# Side-chain changes in a minibinder against a Sphingomonas Vgr related protein

Target, a Vgr related protein from Sphingomonas or possibly one domain of it: MNTSTSTSVGTAKGTRRKLTEGEKRLARSVYRDSINLDAVEVRRKKWAFFQPRHVAMAPSGHIHLHPDSPLWTEDFSHGGLGTRGLFIHELCHVWQTQRGVYLPLARHPFCRYSYTIKPGWRFQQYGLEQQAEIVRHAYLLREGYTVPGAPSLGLYDSILSVFR

Starting binder, 70 residues: QDEEVARMLGNMLIFIYALVKKFAKKNGLSEKTMKKLMLEILLPLKDYYKDDPDKAAVLQDFIDSYKEDQ

Structure prediction before any mutation:
């Protein structure tokens, strides 16, 4: 790419961008065709006025970060494992929204993040935050990293068939 | 851990916010009044968790973010 231009500008605070091609490839490697990726924005603005610097939020089909967030990146797919895991987690909430879940009210105050893989349970029988963590953990395991307390990657295969 | 606590408290606040917005719209309350109601929830919640340093610190981050918008 031509790097000599002085007009190569990142996403200004308070503005938004679409997913990069790298981000779309990463998303498809996990979610296949389950997400309308062209509809997704990464917004460098708070979703709600109380959103802190260190918390990403995706309650409306887009990923919001505080303008001064240290999590902000122009391409999540270029980040380390934590950054890519965060992206995969938030995309689960995008998927849920595109399937008609109204996350602000459906994620009640006592939603659990921890889970146990239960034989015969389908993906959508887990809680909304459990679903996002299941996908993130499976992704981390696929990338060869240890997830404390997680079962082997093979146990995730049938539950993640929801995206095949 | 701190990230999971932040997400849990964030989801709780998003839920409360959705209810407060519906209430404010139904009753013709200003955005300023709605934001004040959210602060009135955050401050007692932080006090409730004053002996839990992880939750108190996360709630302070939410309060600080609220104040940036004032």
């Amino acid at each position: 790419m031509n790097t000599s231009t002085s007009t190569s500008v990142g996403t200004a605070k308070g503005t938004r961008r679409k997913l990069t091609e790298g981000e779309k490839r990463l998303a498809r490697s996990v979610y296949r065709d389950s997400i309308n990726l062209d509809a997704v924005e990464v917004r460098r603005k708070k979703w709600a006025f109380f959103q802190p610097r260190h918390v990403a939020m995706a309650p409306s089909g887009h990923i919001h970060l505080h303008p001064d967030s240290p999590l902000w990146t122009e391409d999540f797919s270029h980040g380390g494992l934590g950054t890519r895991g965060l992206f995969i987690h938030e995309l689960c909430h995008v998927w849920q929204t595109q399937r008609g879940v109204y996350l602000p009210l459906a994620r009640h105050p006592f939603c659990r993040y921890s889970y146990t893989i239960k034989p015969g349970w389908r993906f959508q029988q887990y809680g909304l935050e459990q679903q996002a963590e299941i996908v993130r953990h499976a992704y981390l395991l696929r990338e060869g990293y240890t997830v404390p307390g997680a079962p082997s990657l093979g146990l995730y295969d049938s539950i993640l068939s929801v995206f095949r | 851990q701190d990230e999971e606590v932040a997400r849990m408290l964030g989801n709780m606040l998003i839920f409360i916010y959705a209810l407060v917005k519906k209430f404010a719209k139904k009753n013709g309350l200003s955005e300023k009044t709605m934001k004040k109601l959210m602060l009135e929830i955050l401050l007692p919640l932080k006090d409730y968790y004053k002996d839990d340093p992880d939750k108190a610190a996360v709630l302070q981050d939410f309060i600080d973010s609220y104040k940036e918008d004032q």

The site consists mostly of loops. One target loop presents the hydrophobic run Trp47, Ala48, Phe49 and Phe50, with Pro52 and the positively charged Lys46 and Arg53 alongside. Target Pro104, Leu105 and Pro109 offer another nonpolar surface, while His89, Glu90, Arg107, Tyr113 and Glu129 provide polar partners. Binder helix 1 spans these regions, helix 2 meets target Phe49 and Phe50, and helix 3 follows the loop from Lys46 to Arg53.

All structures and binding effects described here are computed predictions, not experimental findings. Each trial modifies the working design, the best so far, and is compared with it.

## Trial 1: I14M and E68M

With I14M and E68M, the predicted hold of the binder on the target loosens. In the starting design, Ile14 on helix 1 rests against target Trp47, Phe50, Met57 and Pro104. Binder Glu68 on helix 3 forms salt bridges with target Lys46 and Arg53 and a hydrogen bond with His66. Methionine is more flexible than isoleucine and lacks glutamate's charge, so either change could be costly. The variant cannot be placed reliably on the target and is dropped.

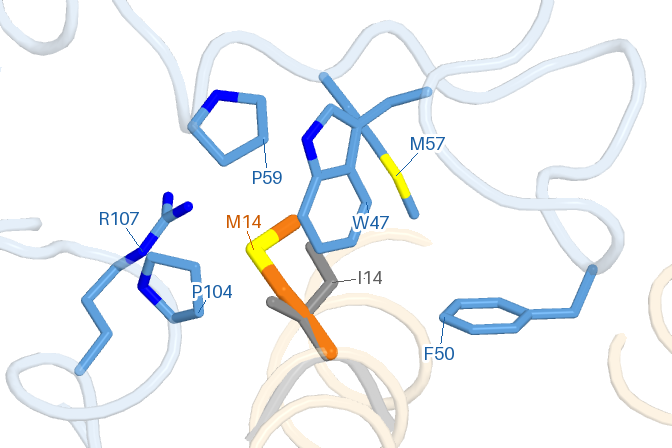
I14M, with the old side chain in gray, the new one in orange, and target residues including Trp47, Phe50, Met57 and Pro104 in blue. In every panel, a dashed line is a polar contact in that particular model; the discussion ignores those that don't recur across predictions.

## Trial 2: E4A and K35Y

Summary for E4A and K35Y: a large predicted setback. Binder Glu4 on helix 1 originally lies against target Tyr113, and binder Lys35 on helix 2 against target Phe49. Alanine shortens the first side chain, while tyrosine replaces the flexible second with a rigid ring. No dependable bound arrangement emerges to show which matters, and neither change is kept.

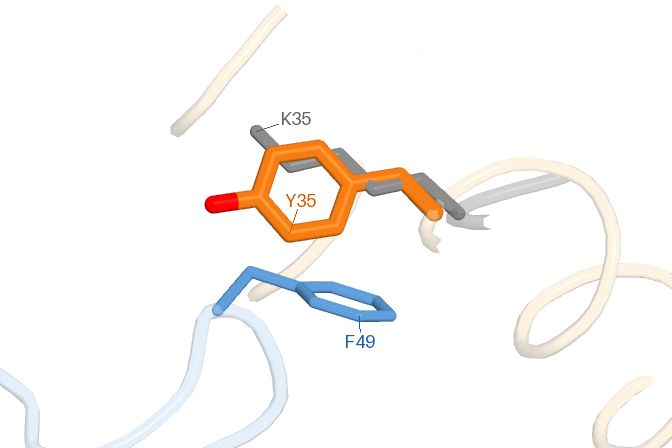
K35Y, shown with target Phe49.

## Trial 3: A6K, A18R and F62L

Upon A6K, A18R and F62L, the complex is predicted to form far less readily. On binder helix 1, Ala6 only grazes target Val55 and Ala18 meets target Leu105. On helix 3, Phe62 contacts target Phe50 and Pro52. A long, charged arginine facing leucine could be unfavorable, as could the loss of an aromatic ring, but the variant's position is too uncertain to tell. The starting design stays.

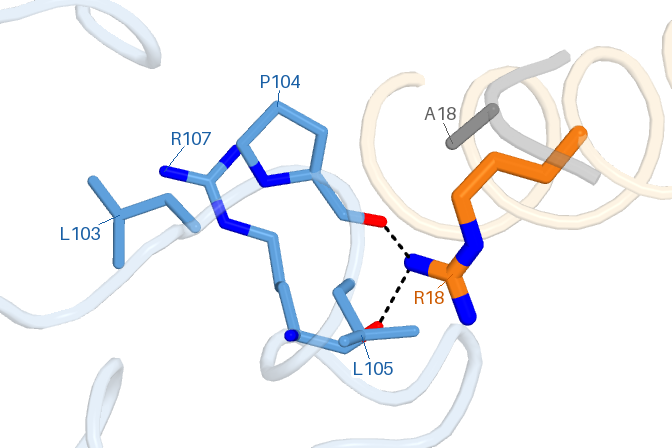
A18R, shown with target Leu103, Pro104, Leu105 and Arg107.

## Trial 4: F15S, Y17H and L19M

With F15S, Y17H and L19M, the modelled hold loosens sharply. All three lie on helix 1, where Phe15 covers target Leu105 and Pro109, Tyr17 lies along target Trp47 through Phe50, and Leu19 touches target Leu105. Serine and histidine are smaller and more polar than the residues they replace, so they may cover these surfaces poorly. The new contacts cannot be assigned, and the set is discarded.

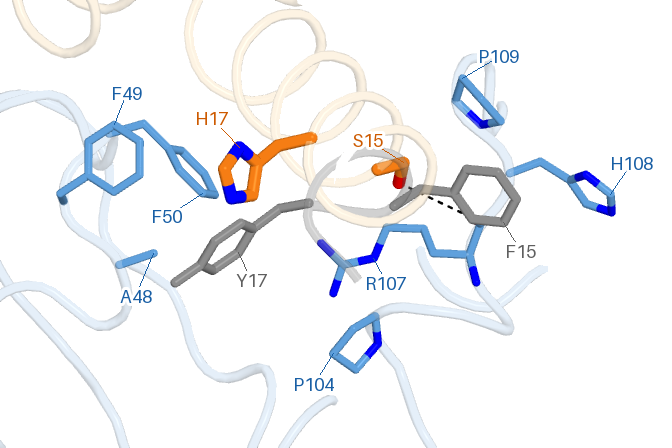
F15S and Y17H, shown with target Phe49, Phe50, Pro104 and Pro109.

## Trial 5: A18V

Summary for A18V: a predicted improvement. Binder Val18 contacts target Leu105 as alanine did, and its extra methyl groups probably fill the space beside that leucine more snugly. Elsewhere, binder Met34 gains contact with target Phe49, while binder Leu19 loses contact with target Leu105. A18V enters the working design.

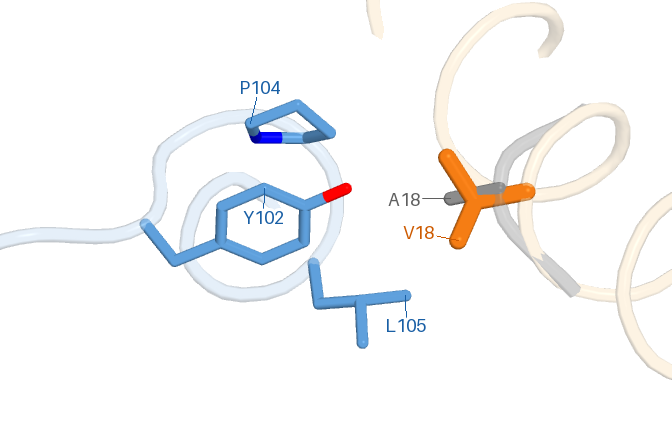
A18V, shown with target Tyr102, Pro104 and Leu105.

## Trial 6: M8Q and L9I

Upon M8Q and L9I, the complex is expected to form more readily. On helix 1, Met8 only brushes target Tyr113, whereas Gln8 settles against it. An amide may suit this partly polar edge of the site. Neither leucine nor isoleucine at binder position 9 makes a lasting target contact, but an indirect contribution remains possible because the changes come together. Both are carried forward.

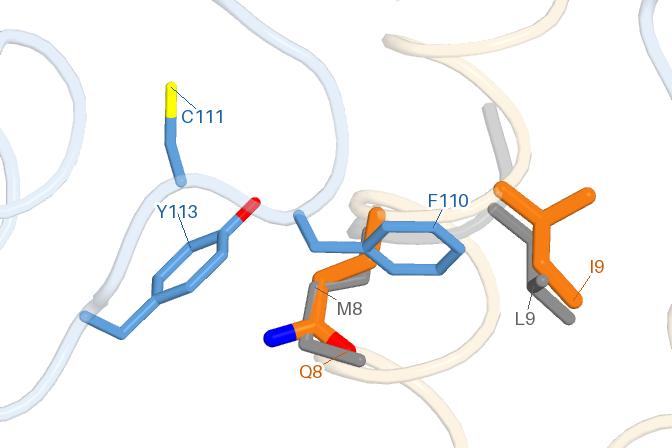
M8Q and L9I, shown with target Phe110, Cys111 and Tyr113.

## Trial 7: E4I, S65D and D69S

With E4I, S65D and D69S, the predicted hold becomes much looser. Binder Ile4 retains the contact with target Tyr113, but the polar network of helix 3 is rearranged. There, Ser65 touches target Phe50 and hydrogen-bonds to Lys46 and to the backbone of Phe49 and Gln51. Asp65 instead contacts target Pro52, forms a salt bridge with Lys46 and hydrogen-bonds to His66.

Binder Ser69 scarcely reaches target Lys46 and Phe49, giving up the salt bridge and packing of Asp69, and binder Glu68 loses its links to target Lys46 and His66. The new aspartate may compete with Glu68 for these partners. The changes are rejected.

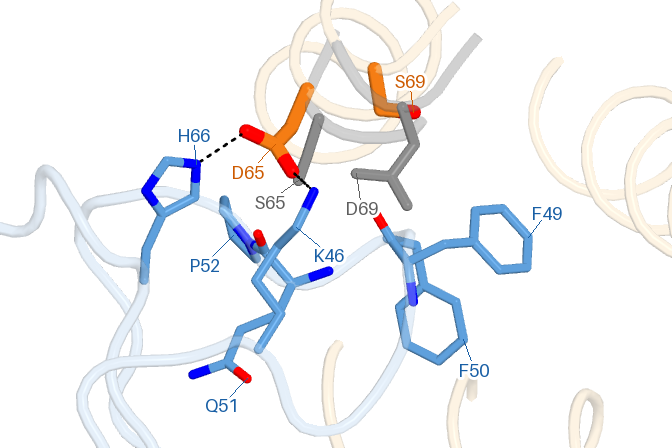
S65D and D69S, shown with target Lys46, Phe49, Gln51, Pro52 and His66.

## Trial 8: I14T, Y17L and P44L

For I14T, Y17L and P44L, the computed result is an improvement. Binder Thr14 keeps target Trp47 and Pro104 but loses Phe50 and Met57, while binder Leu17 keeps target Phe49 and Phe50 but loses Trp47 and Ala48. Target Phe49 also loses its backbone hydrogen bond with binder Ser65 and its contact with binder Asp69.

These losses do not explain the gain. Binder position 44 has no persistent target contact, but replacing a proline, which cannot donate a backbone hydrogen bond, may steady helix 2. No change is isolated, and all three are retained.

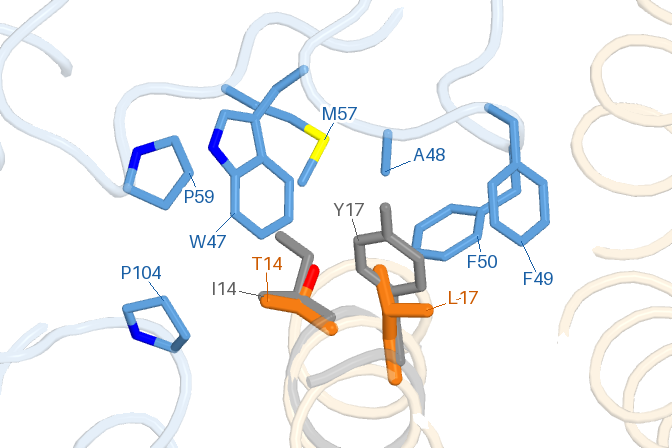
I14T and Y17L, shown with target Trp47, Phe49, Phe50, Met57 and Pro104.

## Trial 9: M34F

Upon M34F, the complex is predicted to form about as readily. Methionine and phenylalanine at this helix 2 position both lie against target Phe49, and binder Leu17 gains contact with target Trp47. Either hydrophobic side chain appears adequate here. The working design keeps Met34.

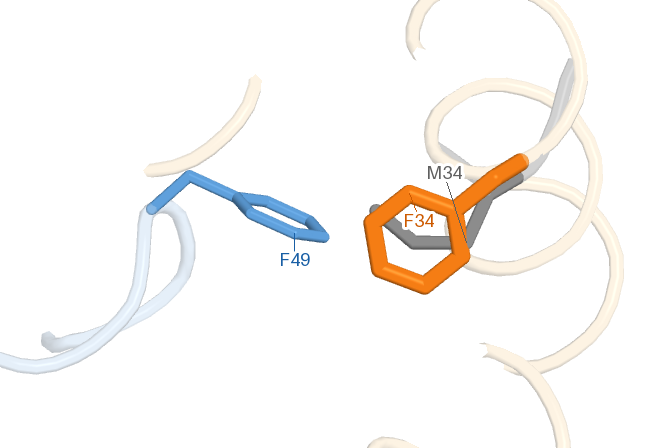
M34F, shown with target Phe49.

## Trial 10: N11D, V18Y and M38N

With N11D, V18Y and M38N, the computed hold loosens greatly. In the working design, Asn11 on helix 1 rests on target Arg107 and hydrogen-bonds to target Glu129. Binder Val18 meets target Leu105, and Met38 on helix 2 meets target Phe49 and Phe50. Aspartate could repel the glutamate, tyrosine could crowd the leucine, and asparagine offers the aromatic rings little nonpolar surface. These remain conjectures because the variant has no well-defined placement. None is adopted.

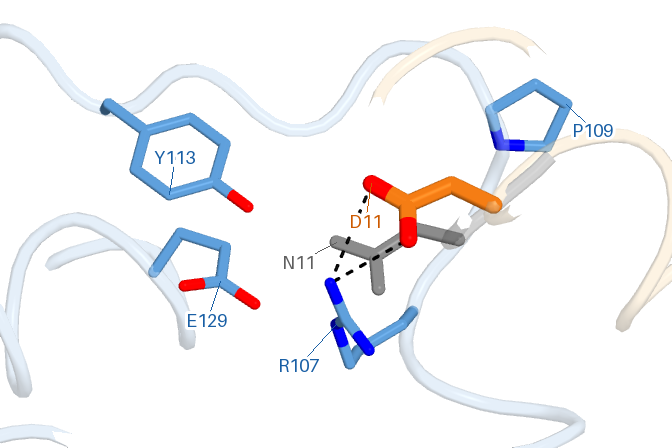
N11D, shown with target Arg107, Pro109, Tyr113 and Glu129.

## Trial 11: E4M

Summary for E4M: a neutral change in predicted binding. Binder Met4 lies against target Tyr113 just as Glu4 does, suggesting that this contact uses the carbon chain and does not need the charge. Glu4 stays.

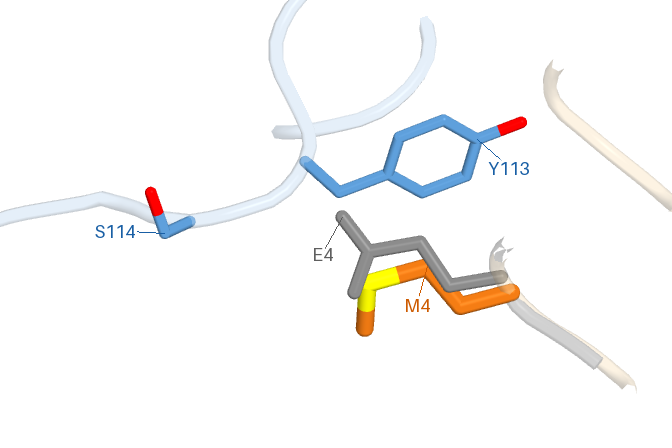
E4M, shown with target Tyr113 and Ser114.

## Trial 12: L13F and M34G

Upon L13F and M34G, the modelled complex forms much less readily. On helix 1, Phe13 preserves the contact of Leu13 with target Phe50. Binder Gly34, having no side chain, gives up target Phe49, and binder Leu17 shifts from that ring to target Trp47. Hydrogen bonds gained from binder Asn11 to target Arg107 and from binder Ser65 to the target Phe49 backbone do not compensate. Uncovering Phe49 or weakening helix 2 with glycine could explain the result, although the bulkier Phe13 may contribute. Both changes are dropped.

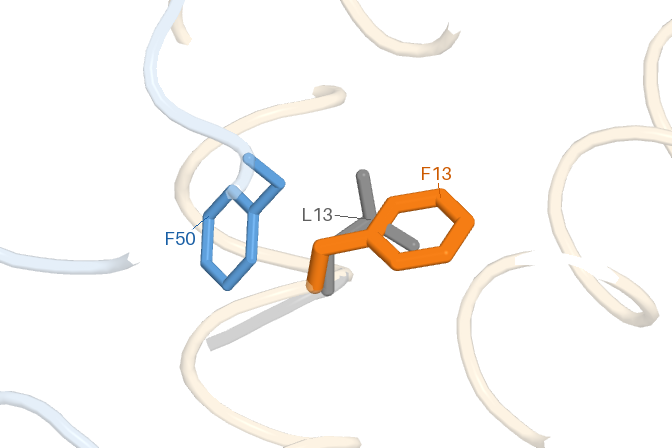
L13F, shown with target Phe50.

## Trial 13: N11L

With N11L, the binder's hold is predicted to loosen. Binder Leu11 touches target Arg107 and Glu129, but its side chain cannot make the hydrogen bond that asparagine donates to Glu129. A compact polar group probably suits these charged neighbors better than a hydrocarbon does. Asn11 is retained.

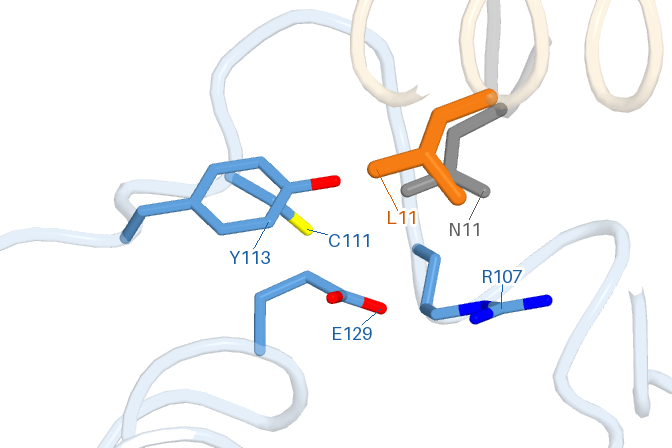
N11L, shown with target Arg107, Cys111, Tyr113 and Glu129.

## Trial 14: N11W and T14V

N11W and T14V amount to a predicted setback. Binder Trp11 preserves the contact with target Arg107 and the hydrogen bond to Glu129, and also reaches Pro59 and Leu103. Binder Val14 adds target Phe50 and Met57 to the contacts of threonine, and binder Gln8 gains hydrogen bonds to target Arg107 and the Cys111 backbone.

However, binder Arg7 loses its hydrogen bond and packing with target His89, and binder Phe15 loses a contact with target His108. The large indole may displace helix 1, in which case size matters at position 11 as well as hydrogen bonding. The pair is not kept.

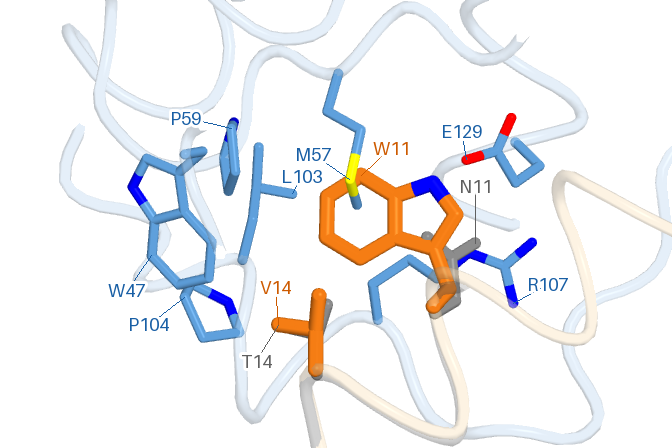
N11W and T14V, shown with target Trp47, Met57, Pro59, Leu103, Arg107 and Glu129.

## Trial 15: E4M, M34F and L37I

Upon E4M, M34F and L37I, the complex is expected to form about as readily. Binder Met4 and Phe34 maintain the contacts with target Tyr113 and Phe49, respectively, and binder Leu17 again reaches target Trp47. Position 37 on helix 2 has no regular target contact with either side chain. The result matches those for E4M and M34F alone, and the working design is unchanged.

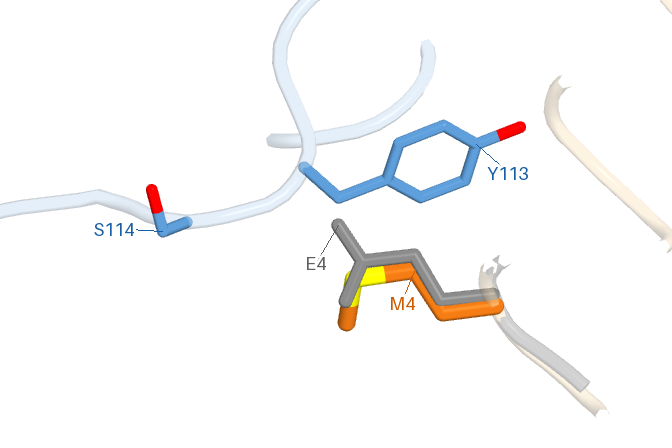
E4M, shown with target Tyr113 and Ser114.

## Trial 16: M34F, L37I and E40I

With M34F, L37I and E40I, the predicted hold tightens. Binder Phe34 takes the place of methionine against target Phe49, and binder Leu17 gains target Trp47. Positions 37 and 40 on helix 2 make no sustained target contact before or after.

Comparison with trials 9 and 15 points toward E40I, alone or in combination, although it is not tested by itself. The contacts do not account for the gain, which may arise within the binder's own fold. All three changes join the working design.

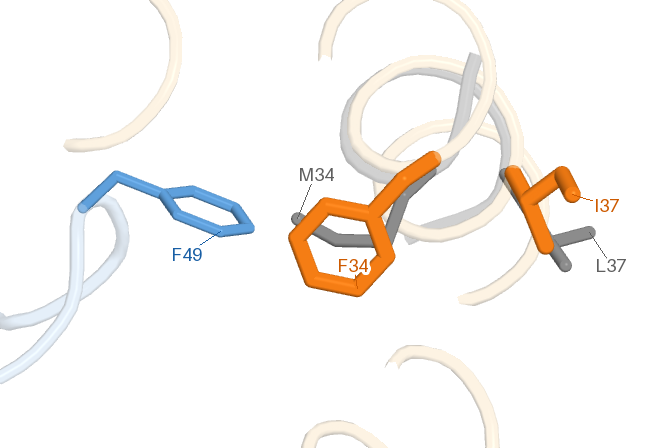
M34F and L37I, shown with target Phe49.

## Trial 17: F62I

Summary for F62I: a large setback in modelled binding. Binder Phe62 spans target Phe50 and Pro52, whereas Ile62 reaches only Phe50. Binder Leu17, Phe34 and Lys35 also all lose contact with target Phe49. Because this single change on helix 3 disturbs contacts on both other helices, the ring probably helps seat the whole binder against the loop. Phe62 stays.

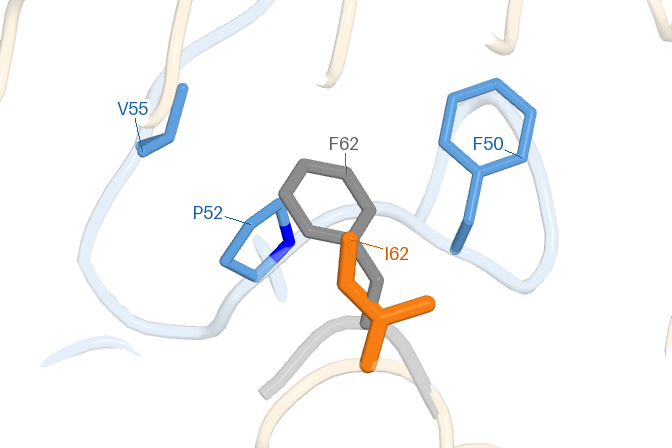
F62I, shown with target Phe50, Pro52 and Val55.

## Trial 18: K35R, E68Y and D69N

Upon K35R, E68Y and D69N, the complex is predicted to form far less readily. Binder Arg35 keeps lysine's contact with target Phe49. Binder Tyr68, however, loses the salt bridges to target Lys46 and Arg53 and the hydrogen bond to His66. Binder Asn69 only skims target Lys46, where aspartate forms a salt bridge, and binder Leu17 loses target Trp47 and Phe49. Removing negative charge opposite this basic patch is the likeliest cause, though the changes are not separated. The set is rejected.

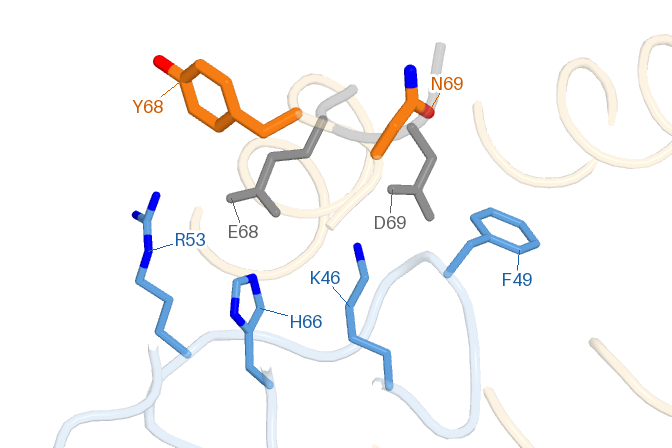
E68Y and D69N, shown with target Lys46, Phe49, Arg53 and His66.

## The final design

The best design overall is that of trial 16: QDEEVARQIGNMLTFILVLVKKFAKKNGLSEKTFKKIMLIILLLLKDYYKDDPDKAAVLQDFIDSYKEDQ

It carries M8Q, L9I, I14T, Y17L, A18V, M34F, L37I, E40I and P44L. It is predicted to bind far better than the starting design, and its interface is modelled with confidence.

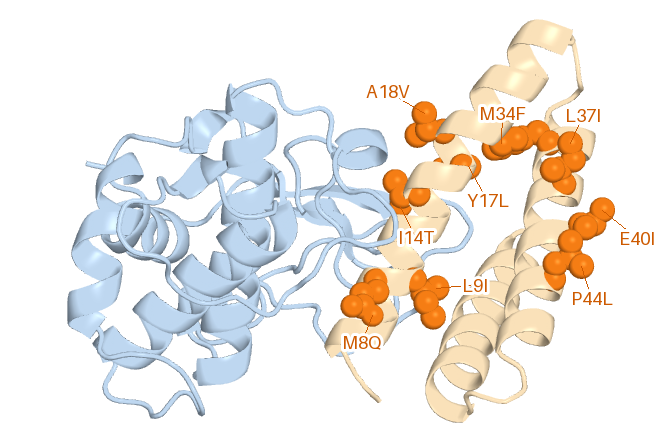
The whole final complex, with the target in pale blue, the binder in pale orange and the side chains that differ from the start as orange spheres.

## What this target wants from a binder

The predictions favor nonpolar cover around target Phe49 and Phe50, supplied by binder Leu13, Leu17, Phe34, Met38, Phe62, Tyr66 and probably the carbon chain of Lys35. Phenylalanine is clearly preferred to isoleucine at position 62, while position 34 accepts methionine or phenylalanine.

Along helix 1, they favor a modest hydrophobic residue at position 18, with valine ahead of alanine against target Leu105, and a compact, neutral hydrogen-bond donor at position 11 facing target Glu129. Binder Thr14 and Phe15 cover target Pro104, Leu105 and Pro109, and binder Gln8 meets target Tyr113. Binder Arg7 engages target His89 and Glu90 but is never varied. Position 4 tolerates glutamate or methionine.

On helix 3, the favored arrangement is a small Ser65 that bonds to the target's loop backbone, with acidic Glu68 and Asp69 facing the patch around target Lys46 and Arg53. This preference rests on combined changes, as does the possible benefit of helix 2 changes away from the interface.

The predictions argue against leucine at position 11 and, less directly, against great bulk at 11 or 18, glycine at 34, small polar residues at 15 or 38, and loss of charge at 68 or 69. Additional contacts alone do not ensure better predicted binding.